# A nanobody interface with bacterial TsaE

The target was TsaE, a bacterial tRNA threonylcarbamoyladenosine biosynthesis protein: MTFDSRSVADTESFAAEFAHTLKGGEVLALHGEMAAGKTQFVRGLVAGLSGDTRTVSSPTFVLLNVYDTPSLTVFHLDAYRLSGPDDFESIGFAELLEQPGAVIVVEWPTRVAPLLPPLTIHIHIDSTGPNRRTIQIRTSA

The starting binder was a 115-residue nanobody: QLQLVESGGGLVQAGGSMRLSCAASRNLDGYNVGWHRQAPGKQRELVAKIYGDTTYYADSVKGRFTISRDNTKNTVYLQMNSLKVEDTAVYYCAARRPGDPKMYWGQGTQVTVSS

This is the structural model for those sequences.
């Protein structure tokens, strides 16, 4: 599935609609360069789950942010500063996978690729202009 | 260390009612508290959650189940009405502080709904 976003609002609205398809237990691998709109996508997900979007921020330095919503909990991780999978395991990633009312979102997922479950949903956000993005959603079979 | 103990499970006929209790070892004020269930051969699923004044129910139980909290007794309840055979599962109480990834689980209580 591919979506052409013209603004931050478009990206957030698309993510909010996508959030309505989530049942819990999904892992979302969020690919894109710095400033591509990954955190805006997460803000849209939280909005779509009726969560408080004011708490959404980049977890690059803290590694893990937890967003509580009326329904699903969102675990927002950023692997940018990690050396590899061992660092990711030390923050308890395996335990997060076992929380059934949760969705896990991983930014910069290539750093931790061996730990991603086989059914991980891969989301690519690519800049196509100053405020334009292409969002591609792919599931592994 | 938070400890949770479920009670109130058992055998019930379809159409019947049952109330589960989750007793906590300390005050649950500020906790996100939920009921989960695991049917044979299925993955554990979130059934109901109470977070502040907000409640959530899975579609499969909406209108039939009610979650409530009594902070004076450190207890969360799940009232289950109009029970169906597909509600048969082990029911688990779970709690988590907002913003904290750590989930505390009870041992579970069996609910069996017979036709």

Residues are numbered sequentially along each chain, not by an antibody convention. All structures and binding outcomes described here were computed, and none was measured.

The site on TsaE comprised a loop from Asp68 to Ser71, the strand residues Leu64, Val66 and Thr73, and a second loop from Gln99 to Gly101. The binder's CDR2 lay against the first loop and its framework against the second, while CDR3 reached both loops and the strands.

## 1. Glycine 99 to leucine

The first mutant placed leucine at Gly99 in the binder's CDR3, whose backbone formed a hydrogen bond with target Asp68. If this mutation was made, the nanobody was predicted to bind far worse, and the starting sequence remained the working design. No reliable bound arrangement emerged. A branched, nonpolar side chain may have suited this polar spot poorly, although the backbone contact alone did not explain the result.

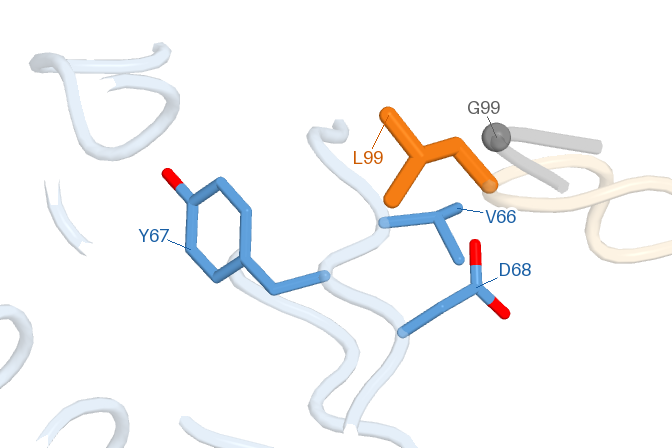
Glycine 99 to leucine, overlaid on the earlier pose, with the old residue gray, the new one orange and target Val66, Tyr67 and Asp68 blue. Dashes in these pictures mark polar contacts in a single prediction; some don't hold up in repeat predictions, and the text doesn't count them.

## 2. Glycine 99 to arginine and aspartate 100 to glutamate

Binder Gly99, the backbone partner of target Asp68, was changed together with Asp100, which only grazed target Val66. When both mutations were applied, the modelled association strengthened, and this mutant became the working design. Arg99 kept the backbone hydrogen bond, and Glu100 remained marginal. Arginine's positive charge may have complemented the acidic Asp68, but the contacts showed no clear cause, and neither mutation could be credited alone.

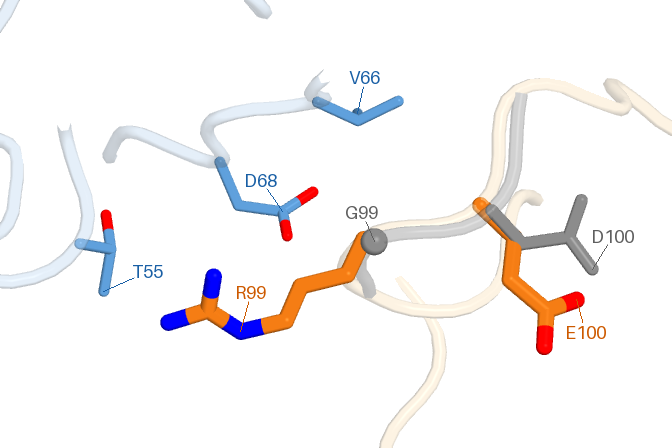
Glycine 99 to arginine and aspartate 100 to glutamate, with target Thr55, Val66 and Asp68.

## 3. Arginine 96 to lysine

Arg96 in the binder's CDR3 formed a salt bridge with target Asp68, and both hydrogen-bonded to and rested against target Thr73. Our calculations indicated that lysine strongly disfavored complex formation, so arginine stayed. The mutant could not be placed with confidence. Lysine preserved the charge, which suggested that the flat guanidinium group, with its several hydrogen-bond donors, was needed to engage both partners.

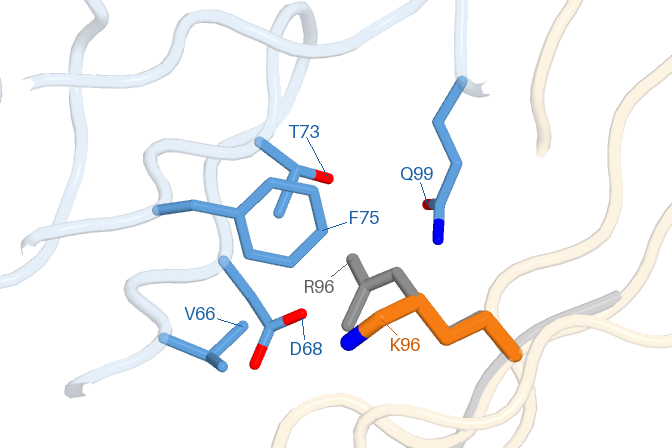
Arginine 96 to lysine, overlaid on the earlier pose, with target Val66, Asp68, Thr73, Phe75 and Gln99.

## 4. Lysine 49 to arginine and methionine 103 to threonine

Lys49 in the binder's CDR2 hydrogen-bonded to the backbone of target Thr69 and Ser71 and leaned on Ser71, while Met103 in CDR3 lay against target Gln99. With both replaced, the nanobody was expected to bind much worse, and the pair was dropped. No dependable interface was found. Either a bulkier cation at 49 or a shorter side chain at 103 could have been responsible.

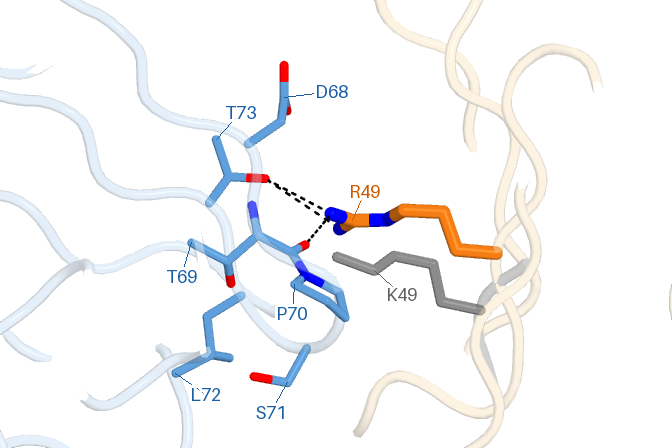
Lysine 49 to arginine, with target residues Asp68 through Thr73.

## 5. Lysine 49 to arginine and tyrosine 56 to phenylalanine

This mutant altered binder Lys49, at the target loop's backbone, and removed the hydroxyl from CDR2 Tyr56, which touched target Ser71. When these mutations were applied, predicted binding weakened sharply, and neither was kept. The new contacts could not be assigned. Arginine 49, shared with the previous mutant, was a plausible common cause, though the lost hydroxyl might also have mattered.

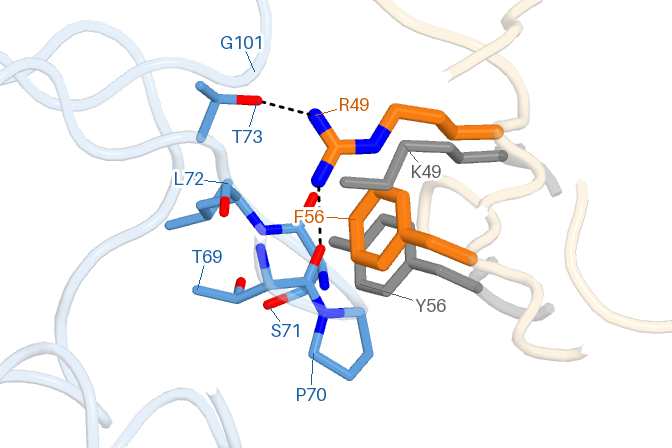
Lysine 49 to arginine and tyrosine 56 to phenylalanine, with target Thr69 through Thr73 and Gly101.

## 6. Lysine 49 to arginine and proline 101 to arginine

The same change at binder Lys49 was paired with one at CDR3 Pro101, which sat on target Leu64 and Val66 and hydrogen-bonded through its backbone to target Gln99. The calculations weighed heavily against this complex, leaving the working design unchanged. No convincing pose resulted. A charge on that nonpolar patch was plausibly costly, but every mutant carrying arginine 49 had fared badly, so the proline's own contribution remained unknown.

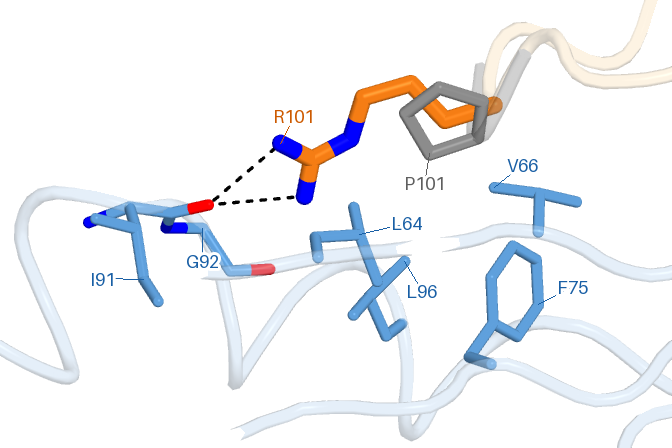
Proline 101 to arginine, with target Leu64, Val66, Phe75, Ile91, Gly92 and Leu96.

## 7. Arginine 96 to asparagine

A neutral amide replaced binder Arg96, the partner of target Asp68 and Thr73. If asparagine stood here, the nanobody was predicted to bind far worse, and the mutation was set aside. Its placement on TsaE was uncertain. Asparagine could still donate hydrogen bonds, but it had no charge and probably too little reach.

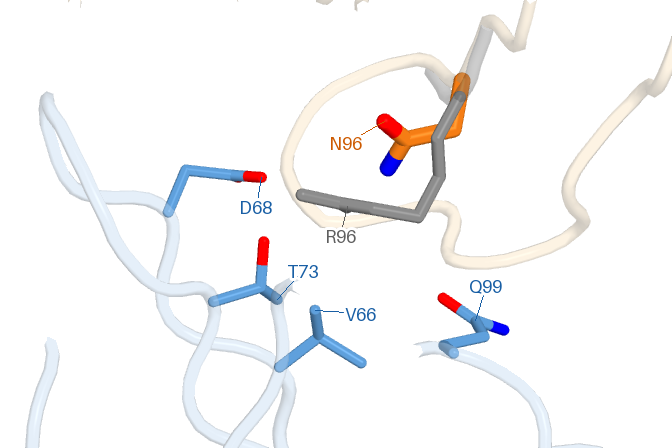
Arginine 96 to asparagine, overlaid on the earlier pose, with target Val66, Asp68, Thr73 and Gln99.

## 8. Lysine 49 to proline

Binder Lys49, hydrogen-bonded to the backbone of target Thr69 and Ser71, was next changed alone. When proline was introduced, computed binding fell steeply, so lysine was retained. The model offered no trustworthy complex. Proline had no donor for the target's carbonyl oxygens and may also have distorted the binder's backbone.

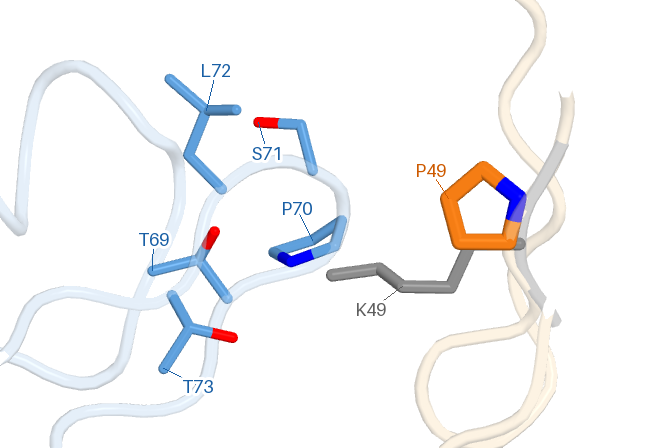
Lysine 49 to proline, overlaid on the earlier pose, with target Thr69 through Thr73.

## 9. Threonine 54 to serine

Thr54 in the binder's CDR2 rested against target Pro70. Our calculations indicated that serine favored complex formation, and it entered the working design. Ser54 still touched Pro70. Losing a methyl group while keeping the hydroxyl may have eased the fit against the proline ring, although the unchanged contact left the reason open.

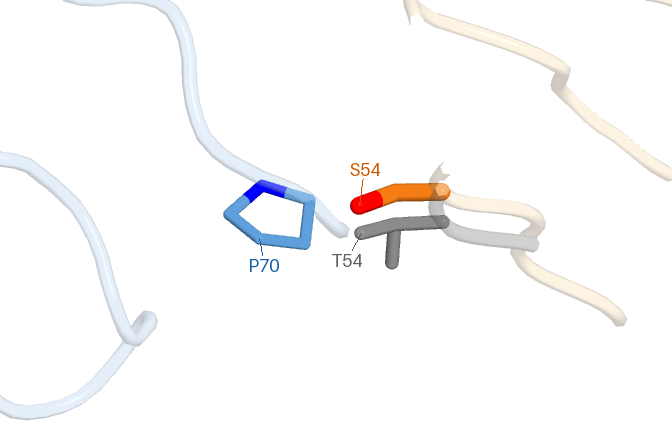
Threonine 54 to serine, with target Pro70.

## 10. Methionine 103 to valine

Valine replaced binder Met103, which lay along target Gln99. With this mutation, the nanobody was expected to bind much worse, and methionine stayed. The resulting pose was too uncertain to interpret. Short and branched near the backbone, valine probably could not follow the glutamine as flexible methionine had.

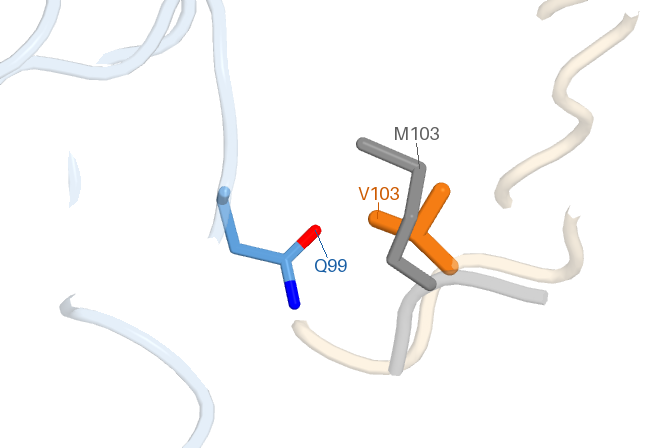
Methionine 103 to valine, with target Gln99.

## 11. Arginine 96 to serine

A small hydroxyl side chain took the place of binder Arg96 opposite target Asp68 and Thr73. When it did, the modelled association weakened greatly, and the working design stood. No bound geometry was well supported. Serine could form no salt bridge and was presumably too short to span these residues.

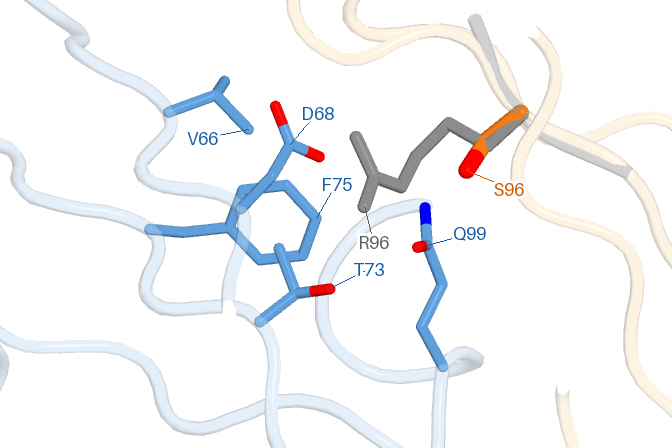
Arginine 96 to serine, overlaid on the earlier pose, with target Val66, Asp68, Thr73, Phe75 and Gln99.

## 12. Lysine 49 to glycine

This mutation removed the side chain with which binder Lys49 reached the backbone of target Thr69 and Ser71. By our calculations it strongly disfavored the complex, and it was not carried forward. No reliable contacts could be read. That flexible glycine fared like rigid proline pointed to the missing amino group as the shared defect.

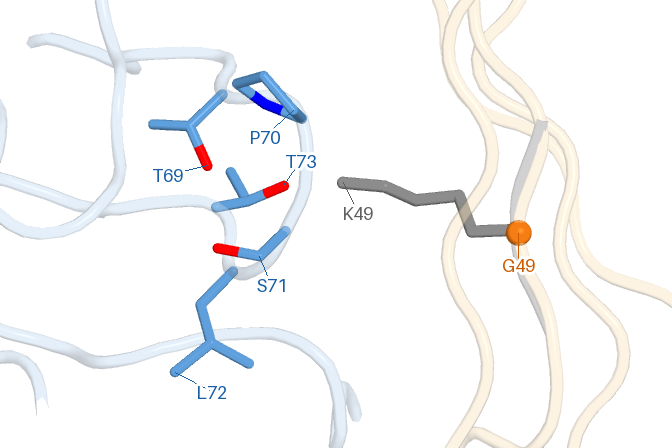
Lysine 49 to glycine, overlaid on the earlier pose, with target Thr69 through Thr73.

## 13. Methionine 103 to aspartate

Binder Met103, in contact with target Gln99, was exchanged for an acidic residue. If aspartate occupied this position, predicted binding was far poorer, so methionine again remained. The mutant lacked a credible pose. Like valine, aspartate probably fell short of the glutamine, and its charge may have been unwelcome near target Glu95.

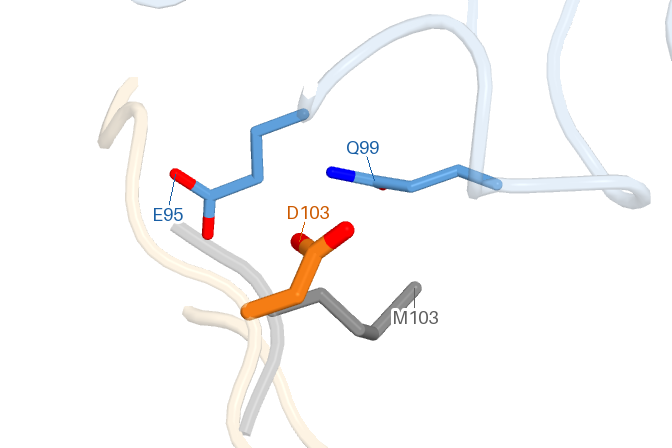
Methionine 103 to aspartate, overlaid on the earlier pose, with target Glu95 and Gln99.

## 14. Proline 98 to tyrosine

Pro98 in the binder's CDR3 made only glancing contact with target Asp68. When tyrosine was substituted, computed binding strengthened, and the mutant became the working design. Tyr98 lay against Asp68, and binder Tyr51 gained contact with target Thr69 and Pro70. Binder Lys49 stopped leaning on target Ser71 but kept its hydrogen bonds, and binder Trp105 lost touch with target Pro100. The aromatic ring probably added useful surface and shifted the binder's seating toward the Asp68 loop.

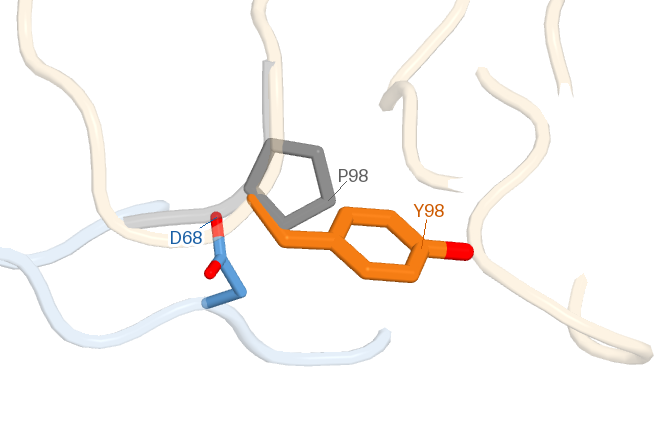
Proline 98 to tyrosine, with target Asp68.

## 15. Arginine 96 to lysine

With Ser54 and Tyr98 now in the binder, lysine again replaced Arg96, which still joined target Asp68 and Thr73. Our calculations indicated that the mutation greatly disfavored complex formation, and it was discarded. Its interface could not be defined with confidence. The altered surroundings apparently did not compensate for the missing guanidinium group.

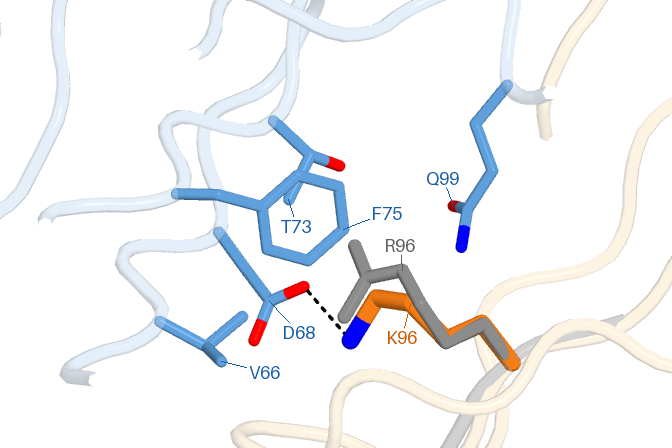
Arginine 96 to lysine, with target Val66, Asp68, Thr73, Phe75 and Gln99.

## 16. Arginine 96 to tryptophan

A large aromatic side chain replaced binder Arg96 at target Asp68 and Thr73. With tryptophan here, the nanobody was predicted to bind far worse, and arginine was kept. No secure placement emerged. The indole was flat and carried a donor, but it was uncharged and probably the wrong shape for this polar pair.

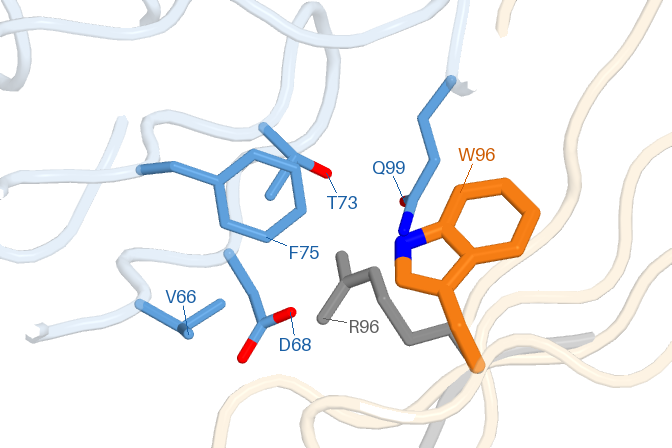
Arginine 96 to tryptophan, overlaid on the earlier pose, with target Val66, Asp68, Thr73, Phe75 and Gln99.

## The resulting design and the site's preferences

The best design was mutant 14, which carried threonine 54 to serine, proline 98 to tyrosine, glycine 99 to arginine and aspartate 100 to glutamate: QLQLVESGGGLVQAGGSMRLSCAASRNLDGYNVGWHRQAPGKQRELVAKIYGDSTYYADSVKGRFTISRDNTKNTVYLQMNSLKVEDTAVYYCAARRYREPKMYWGQGTQVTVSS

It was predicted to bind far better than the starting nanobody, with moderate confidence in the modelled interface. That interface also included a hydrogen bond from Asn32 in the binder's CDR1 to target Asp68.

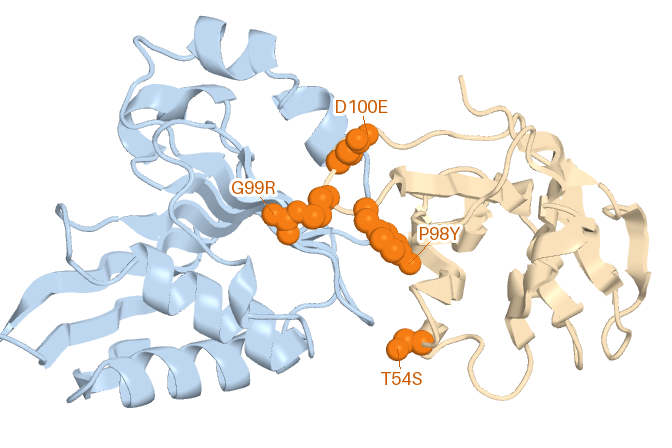
The whole final complex, with TsaE pale blue, the binder pale orange and the side chains that differ from the start as orange spheres.

The predictions favored a binder organized around target Asp68 and its loop. They called for arginine at binder position 96, linking target Asp68 and Thr73, and lysine at 49, donating hydrogen bonds to the loop backbone. At 103 they preferred long, flexible methionine against target Gln99. Binder Pro101 covered target Leu64 and Val66, though it was never varied alone. Gains came around these anchors, from a small serine at 54, an aromatic tyrosine at 98, and arginine 99 together with glutamate 100.

The predictions disfavored every replacement tried for binder Arg96, even lysine, along with proline or glycine at 49, valine or aspartate at 103, and leucine at 99. Arginine at 49 also appeared best avoided, although it was only examined alongside other mutations.